Biochemist: The target is a UDP binding domain-containing protein from an unclassified Mesorhizobium, possibly just one domain of it, and the binder is an antibody Fv, numbered sequentially along each chain.

Target: MPVVGSRILVMGAAFKENCPDLRNSKVADIVTRLKEYNAGIDIWDPWVDAQECARAFGITSMKDIPDEPYDGVIVAVGHRQFRALGVDGLQALCKTPGVIYDIKGLFRRHVTDGRF

Starting design: VH: QVQLTESGPGLVAPSQSLSITCTVSGFSLTDYSVHWVRQPPGKGLEWLVVIYRDGDAEYNSALKSRLSISKDNSKSQVFLKMNSLQTDDTAMYYCARLSDGDYWGQGTTLTVSS VL: DIELTQSPATLSVTPGDSVSLSCRASQSIVIFLHWYQQKSHESPRLLIKYISESVSGIPSRFSGSGSGTDFTLSINSVETEDFGMYFCQQRFSHRFTFGGGTKLEIK

The two are predicted to dock like this:
Amino acid sequence: MPVVGSRILVMGAAFKENCPDLRNSKVADIVTRLKEYNAGIDIWDPWVDAQECARAFGITSMKDIPDEPYDGVIVAVGHRQFRALGVDGLQALCKTPGVIYDIKGLFRRHVTDGRF
Amino acid sequence: QVQLTESGPGLVAPSQSLSITCTVSGFSLTDYSVHWVRQPPGKGLEWLVVIYRDGDAEYNSALKSRLSISKDNSKSQVFLKMNSLQTDDTAMYYCARLSDGDYWGQGTTLTVSS
Amino acid sequence: DIELTQSPATLSVTPGDSVSLSCRASQSIVIFLHWYQQKSHESPRLLIKYISESVSGIPSRFSGSGSGTDFTLSINSVETEDFGMYFCQQRFSHRFTFGGGTKLEIK
Repeated sequence: MPVVGSRILVMGAAFKENCPDLRNSKVADIVTRLKEYNAGIDIWDPWVDAQECARAFGITSMKDIPDEPYDGVIVAVGHRQFRALGVDGLQALCKTPGVIYDIKGLFRRHVTDGRF
Repeated sequence: QVQLTESGPGLVAPSQSLSITCTVSGFSLTDYSVHWVRQPPGKGLEWLVVIYRDGDAEYNSALKSRLSISKDNSKSQVFLKMNSLQTDDTAMYYCARLSDGDYWGQGTTLTVSS
Repeated sequence: DIELTQSPATLSVTPGDSVSLSCRASQSIVIFLHWYQQKSHESPRLLIKYISESVSGIPSRFSGSGSGTDFTLSINSVETEDFGMYFCQQRFSHRFTFGGGTKLEIK
């Protein structure tokens, strides 16, 4: 599935799990790469300050689980809120068809992979 | 300040169509989905439909054949239409934004009566 | 579609009592369970999100628990302002659903 014109959810912006800290976050590389493909990007991070996220990545983060499905979902940080979703919860955020990329390996089964 | 306001006809005869409008302010329809929920007098809440940022929609499966939803992003308006009204469609109709907060309109009453 | 069954239908209590309201889902909804309060002639008000997460401006006497299919809203020491209707809502499927409601009333 092409990334161009897709809506992509990035789960996590923080440097590490269960932390509001954006300093040295590797999520910036992911966002930059997605922007190169002209993807529509939302970021969900229940820990980080939304305005600091906007300053750091150019995207205001959401505190709550989004209420619409995405073409792709990237799990970039292992916040406890994300672990609580499980495979079924993660799949609920994604369209059918859609792609899920679990950078942190939080989920026990391989549901869908994409490489950027 | 986020606000949603419903407006509709109030009273409609059976077999006719409902058209109600949700006017939003304090946010853009290009940034958030809008939901419709109804409540018959003295009864519970029934979710009807959502319109997503891109204009796609998901409908209550029992009502899908009678419902349609659309919006005009530039006017900040969401439009709900329901065909073949019956008396049991009498209810309070709400529009709501259910992400990044929880915001509901005050509702508009629809009475379906001959 | 996912059915939510609330019990009891009506709960009569005296202010100061502690109570629990039940919501059961027809299938697992993971963490996608929310609780609403609705007082007479008002729009619904979100009390608890994602089973147990607090909502700004909501008194701490409201708490949620449960997992998967079985969920509870607890009110510790009911106050007179708490009387009204309570609804659970699932957001796991793209088609949201509400429970039938529990009426909390003064004994």

How does this Fv sit on the target?

Structural biologist: The prediction gives it no reliable placement, so it has no contacts we can trust. Every structure and binding effect we discuss is computed rather than measured. Each candidate is compared with the reference, the best design so far.

Biochemist: What comes of VH Arg53Tyr, in CDR-H2, with VL Lys49Arg, in the framework?

Structural biologist: That candidate is a poorer predicted binder. One substitution removes a positive charge and the other reshapes one, but with the placement uncertain before and after, contacts cannot explain the loss.

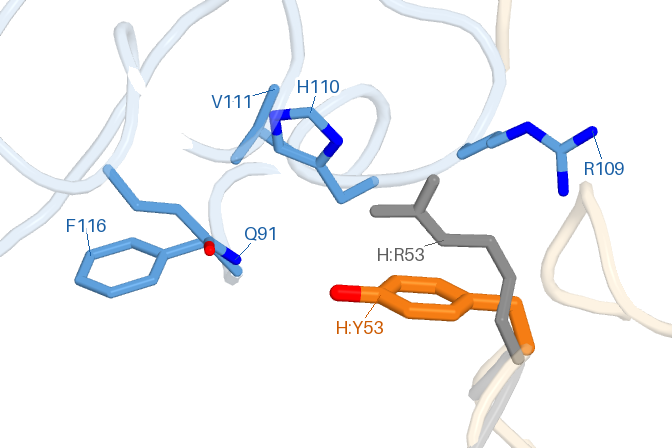
VH Arg53Tyr near target Arg109, His110 and Phe116, with the old binder laid onto the new pose; old side chains are gray, new ones orange and target residues blue. Dashes in these pictures mark polar contacts in a single prediction; some don't hold up in repeat predictions, and the text doesn't count them.

Biochemist: And VL Lys49Asn alone?

Structural biologist: It is predicted to bind more weakly. A long, positive side chain becomes a short, neutral one, and the Fv still has no settled position from which to read a cause.

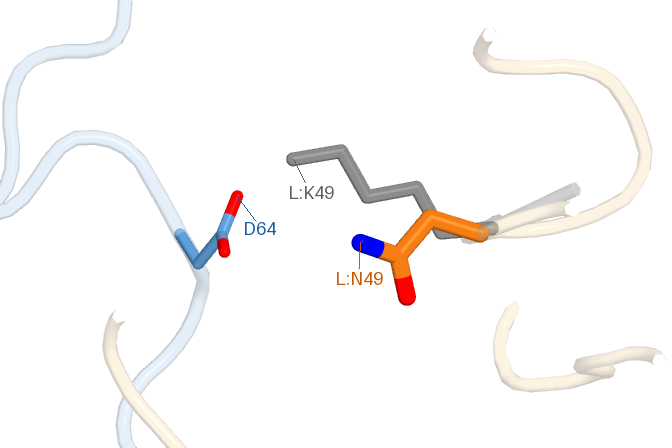
VL Lys49Asn with target Asp64.

Biochemist: What about VL Val30Phe, in CDR-L1?

Structural biologist: Predicted binding is weaker. The ring offers more hydrophobic surface, but no dependable pose emerges to show where it would go.

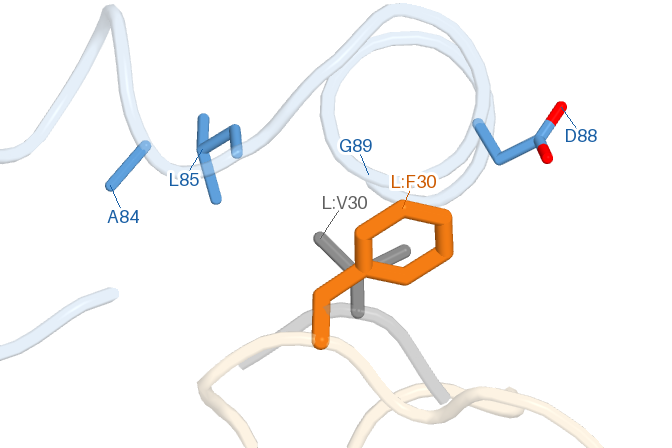
VL Val30Phe with target Ala84, Leu85, Asp88 and Gly89.

Biochemist: What does VH Ser33Asp do in CDR-H1?

Structural biologist: It makes a poorer predicted binder. A small hydroxyl side chain becomes a charged carboxylate, with the docking as uncertain as before. The starting design remains the reference.

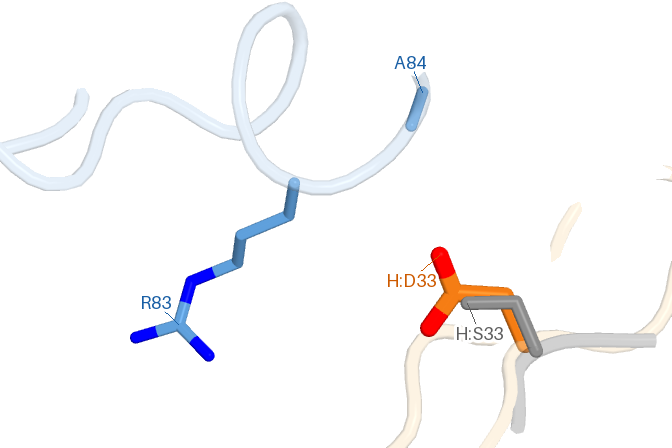
VH Ser33Asp near target Arg83 and Ala84, with the old binder laid onto the new pose.

Biochemist: Suppose we combine VH Ser99His, in CDR-H3, with VL Ile31Val, in CDR-L1.

Structural biologist: This candidate is predicted to bind more tightly and becomes the reference. A credible pose now appears. VH His99 lies against Met62, Pro66 and Asp67 in a target loop and hydrogen-bonds to the backbone of Ile65. VL Val31 grazes target Ile65 and the helix residues Ala84 and Leu85. Histidine's flat, polar ring plausibly suits a loop offering both nonpolar surface and exposed backbone, though neither substitution can take the credit alone.

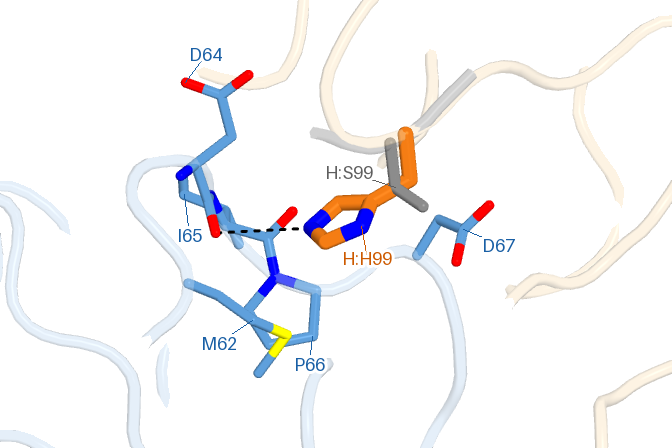
VH Ser99His with target Met62 and Asp64 through Asp67.

Biochemist: And shortening that VL position further, with Val31Ala?

Structural biologist: Predicted binding is far weaker. Valine only brushes target Ile65, Ala84 and Leu85, yet with alanine the pose becomes unreliable. The branched side chain may supply a little nonpolar support that a methyl cannot.

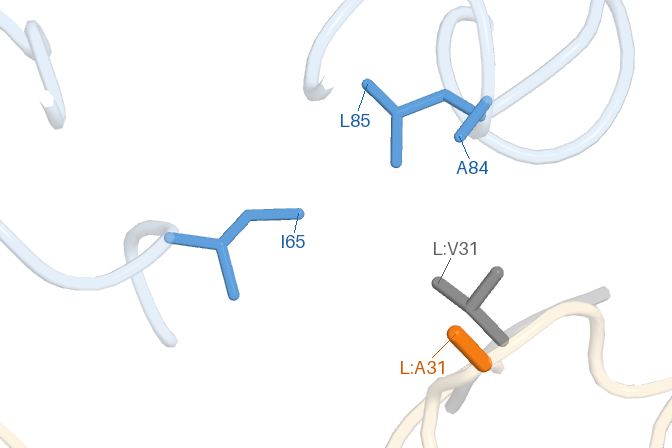
VL Val31Ala with target Ile65, Ala84 and Leu85.

Biochemist: How does VL Phe96Trp, in CDR-L3, fare?

Structural biologist: It is a better predicted binder, and we carry it forward in the reference. Phenylalanine scarcely reaches target Asp67, whereas tryptophan rests against it. The larger ring probably closes a gap beside the loop.

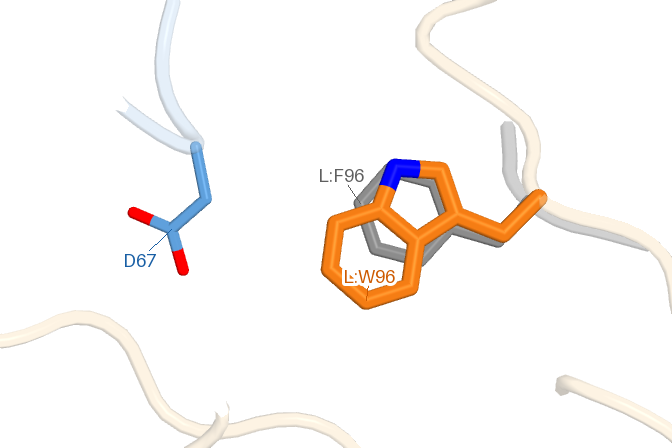
VL Phe96Trp with target Asp67.

Biochemist: What happens with VL Tyr50Phe, in CDR-L2?

Structural biologist: The candidate is predicted to bind more weakly. Tyrosine both contacts target Ile65 and hydrogen-bonds to its backbone, while phenylalanine keeps only the contact. VH Arg53 also stops leaning on target Glu68, and VH Asp100 replaces VL Glu53 as the like charge near target Asp64. A ring this bulky may need the hydrogen bond to offset its cost.

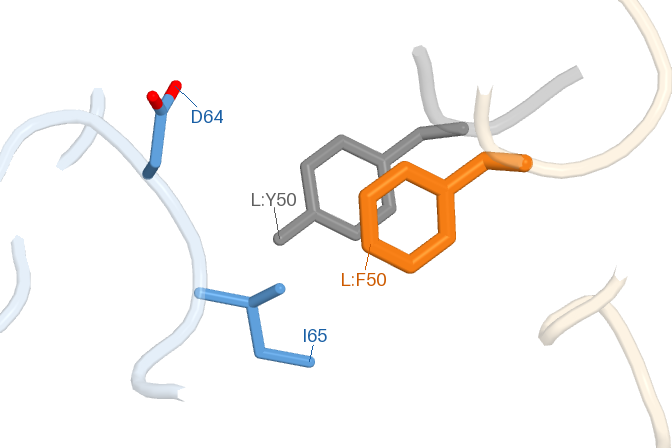
VL Tyr50Phe with target Asp64 and Ile65.

Biochemist: And VH Ser33Gln?

Structural biologist: That is a much poorer predicted binder. In the reference, serine hydrogen-bonds to target Glu68, and with glutamine the Fv has no trustworthy placement. Glutamine can donate hydrogen bonds too, so its length is the likelier problem.

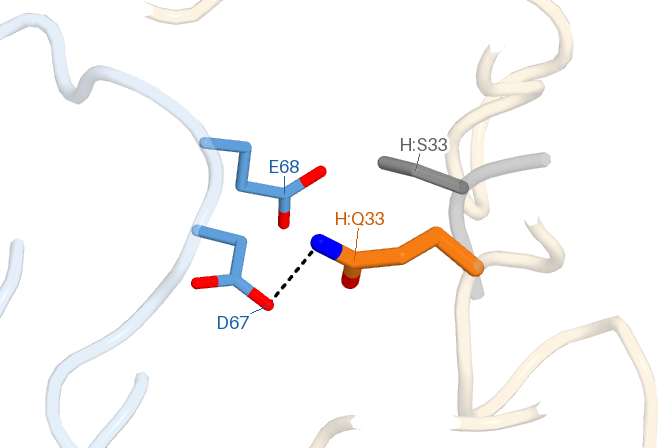
VH Ser33Gln with target Asp67 and Glu68.

Biochemist: What about its neighbour in CDR-H1, with VH Val34Ile?

Structural biologist: Predicted binding is essentially unchanged, so the reference stays. Neither side chain makes lasting contact with the target. The hydrogen bond from VL Tyr50 to the target's Ile65 backbone disappears without evident cost.

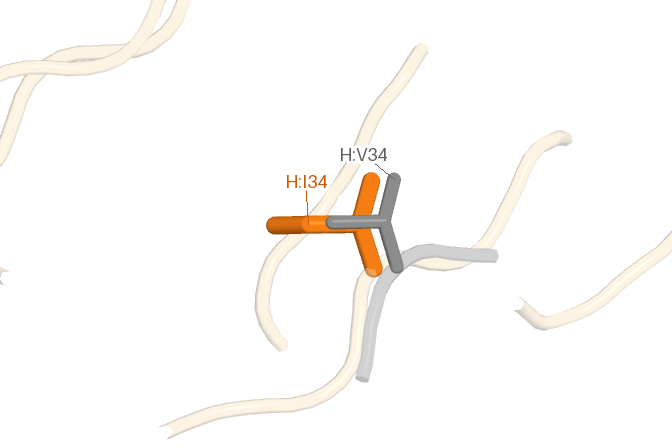
VH Val34Ile, with no target residue near enough to draw.

Biochemist: Take VH His99Arg together with VL Lys49Arg.

Structural biologist: The pair is predicted to bind about as well as the reference, which we keep. VH Arg99 still covers target Met62 and Pro66, and trades histidine's backbone hydrogen bonds to Asp64 and Ile65 for a salt bridge with Asp67. At VL 49, either residue forms a salt bridge with target Asp64. VH Asp100 gains contact with target Lys63 and hydrogen bonds to Asp64, while VL Tyr50 loses its hydrogen bond and VL Glu53 moves away from Asp64. The gains and losses seem to cancel.

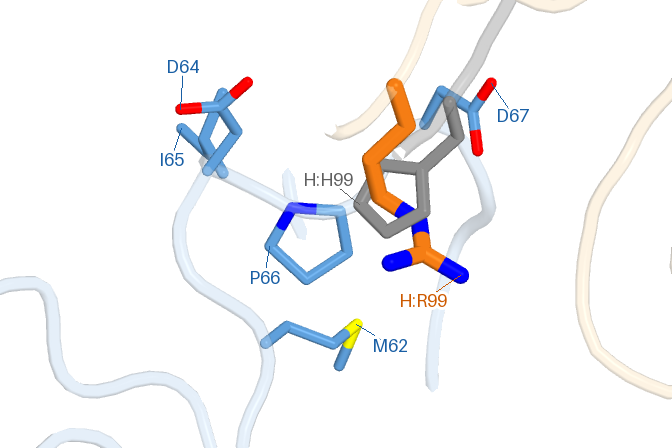
VH His99Arg with target Met62 and Asp64 through Asp67.

Biochemist: And VL Val30Trp with VL Tyr50Gln?

Structural biologist: There is no appreciable change in predicted binding, and neither is kept. Valine touches target Leu85, and tryptophan extends that to Gly86 and Asp88. Glutamine stays against target Ile65 but lacks tyrosine's backbone hydrogen bond. The two effects could offset each other, or both could be small.

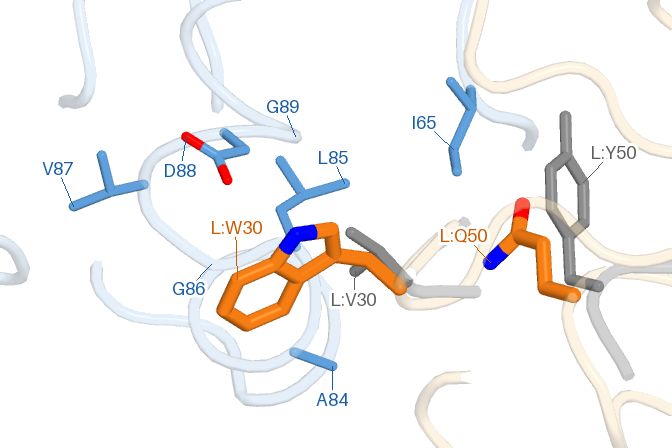
VL Val30Trp and Tyr50Gln with target Ile65 and Ala84 through Gly89.

Biochemist: What do VH His99Asn and VL Val31Ile do together?

Structural biologist: They give a poorer predicted binder. Asparagine keeps only the contact with target Asp67, giving up Met62, Pro66 and the backbone hydrogen bonds. At VL 31, contact moves from target Ala84 to Leu85. VH Ser33 gains a hydrogen bond to target Asp67, but VH Arg53 no longer rests on Glu68. I suspect the lost ring, although the pairing leaves that open.

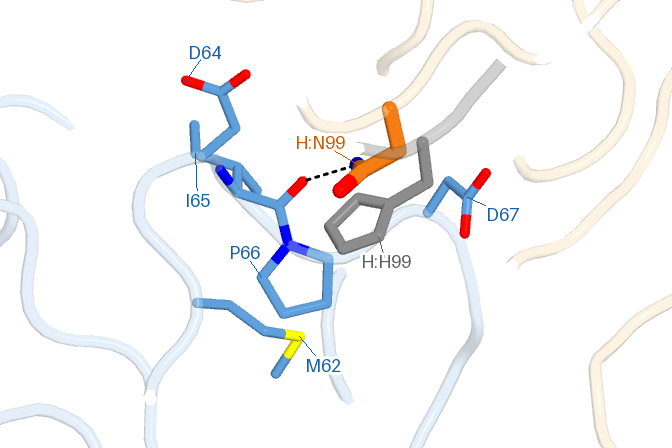
VH His99Asn with target Met62 and Asp64 through Asp67.

Biochemist: What about VL Lys49Arg by itself?

Structural biologist: It is predicted to bind far more weakly. The salt bridge with target Asp64 survives, VH Arg53 loses its packing against target Glu68, and VL Glu53 leaves the vicinity of Asp64. Those changes hardly explain so large a drop. Since the same substitution was tolerated alongside VH Arg99, its effect appears to depend on context.

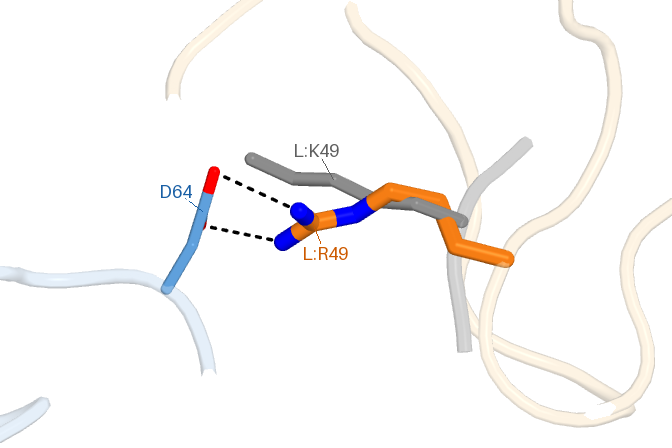
VL Lys49Arg with target Asp64.

Biochemist: And VL Tyr50Arg?

Structural biologist: Predicted binding weakens sharply. Tyrosine's packing and hydrogen bond at target Ile65 give way to an uncertain pose. Although target Asp64 is nearby, a long, charged side chain may fit badly between the nonpolar Ile65 and the already positive VL Lys49.

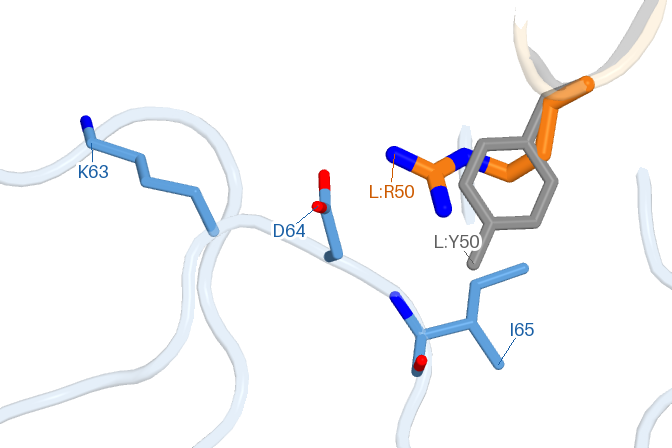
VL Tyr50Arg with target Lys63, Asp64 and Ile65, the variant laid onto the earlier design's pose.

Biochemist: How about VH His99Tyr?

Structural biologist: It is a comparable predicted binder, so histidine stays. Tyrosine lies along target Asp64 through Asp67 and keeps the backbone hydrogen bond to Asp64, but not the one to Ile65 or the contact with Met62. VH His35 and VL Trp96 lose their hold on target Asp67, and VL Phe32 comes off Gly89. The bigger ring seems to cover the loop at its neighbours' expense.

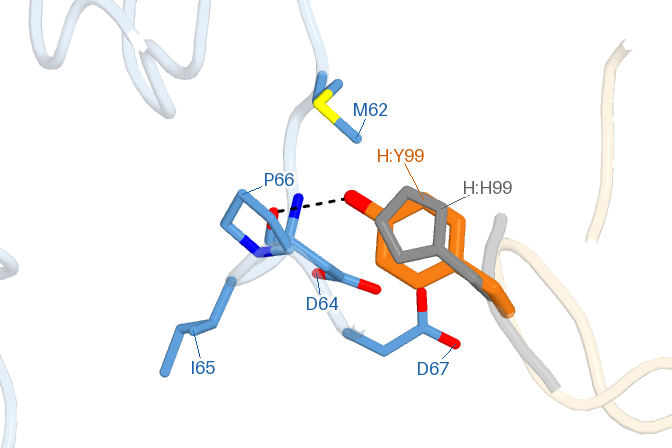
VH His99Tyr with target Met62 and Asp64 through Asp67.

Biochemist: What does VL Tyr50Thr do?

Structural biologist: This candidate is predicted to bind far more tightly and becomes the reference. Threonine gives up tyrosine's backbone hydrogen bond and only skims target Ile65, while VL Phe32 gains contact with Ala92 on the target helix. The local contacts don't account for the gain. Perhaps a compact side chain lets VL settle against the helix, which would fit the lack of improvement with the longer phenylalanine, glutamine and arginine.

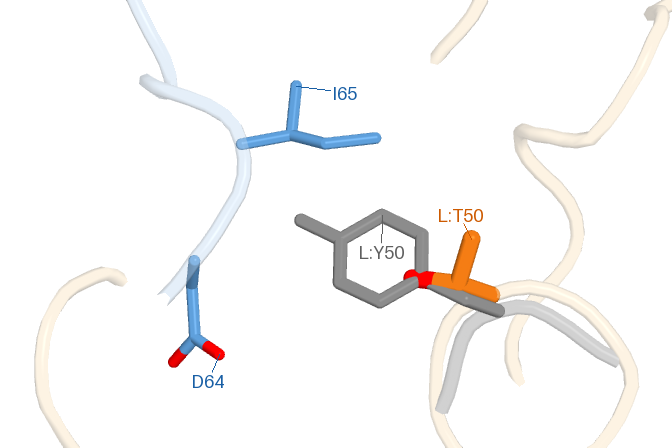
VL Tyr50Thr with target Asp64 and Ile65.

Biochemist: And VH Leu98Phe with VH His99Ser, both in CDR-H3?

Structural biologist: Together they make a poorer predicted binder, and the reference stands. Leucine and phenylalanine alike make only glancing contact with target Asp67. Serine touches Asp67 but loses Met62, Pro66 and the backbone hydrogen bonds to Asp64 and Ile65. That resembles the asparagine candidate and points to position 99, without isolating it.

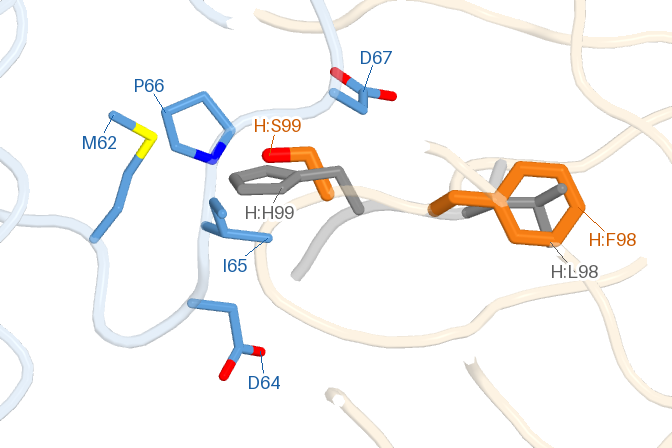
VH Leu98Phe and His99Ser with target Met62 and Asp64 through Asp67.

Biochemist: Which design comes out best overall?

Structural biologist: The one carrying VH Ser99His with VL Ile31Val, Tyr50Thr and Phe96Trp. It is a far better predicted binder than the starting design, and its interface is modelled with confidence.

Final design: VH: QVQLTESGPGLVAPSQSLSITCTVSGFSLTDYSVHWVRQPPGKGLEWLVVIYRDGDAEYNSALKSRLSISKDNSKSQVFLKMNSLQTDDTAMYYCARLHDGDYWGQGTTLTVSS VL: DIELTQSPATLSVTPGDSVSLSCRASQSIVVFLHWYQQKSHESPRLLIKTISESVSGIPSRFSGSGSGTDFTLSINSVETEDFGMYFCQQRFSHRWTFGGGTKLEIK

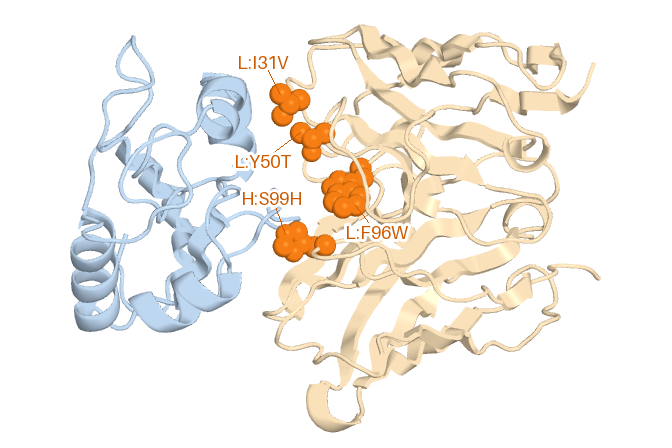
The whole final complex, with the target pale blue, the binder pale orange and side chains that differ from the start as orange spheres.

Biochemist: So what does this target want from a binder?

Structural biologist: The predictions favor gripping two neighbouring surfaces. One is the target's acidic loop from Met62 to Tyr70. VH 99 suits a sizeable side chain that both packs and makes polar contacts, such as histidine, with tyrosine comparable. Target Asp67 takes a hydrogen bond from VH His35 and a broad ring from VL Trp96. Target Glu68 pairs with the small hydroxyl of VH Ser33 and lies against VH Tyr52. Positive residues meet the acids: VL Lys49 at target Asp64, and VH Arg53 at target Glu68 and Asp42.

The other surface is the target helix from Ala84 to Ala92, covered by the nonpolar VL Val30, Val31, Phe32 and Phe92, with VL His94 hydrogen-bonding to the Ala92 backbone. Beside target Ile65, the predictions favor a compact threonine at VL 50.

They disfavor phenylalanine or arginine at VL 50, alanine at VL 31, glutamine or aspartate at VH 33, and replacing VL Lys49 on its own, even with arginine. Short side chains at VH 99 also look unfavorable, though that evidence comes from paired substitutions.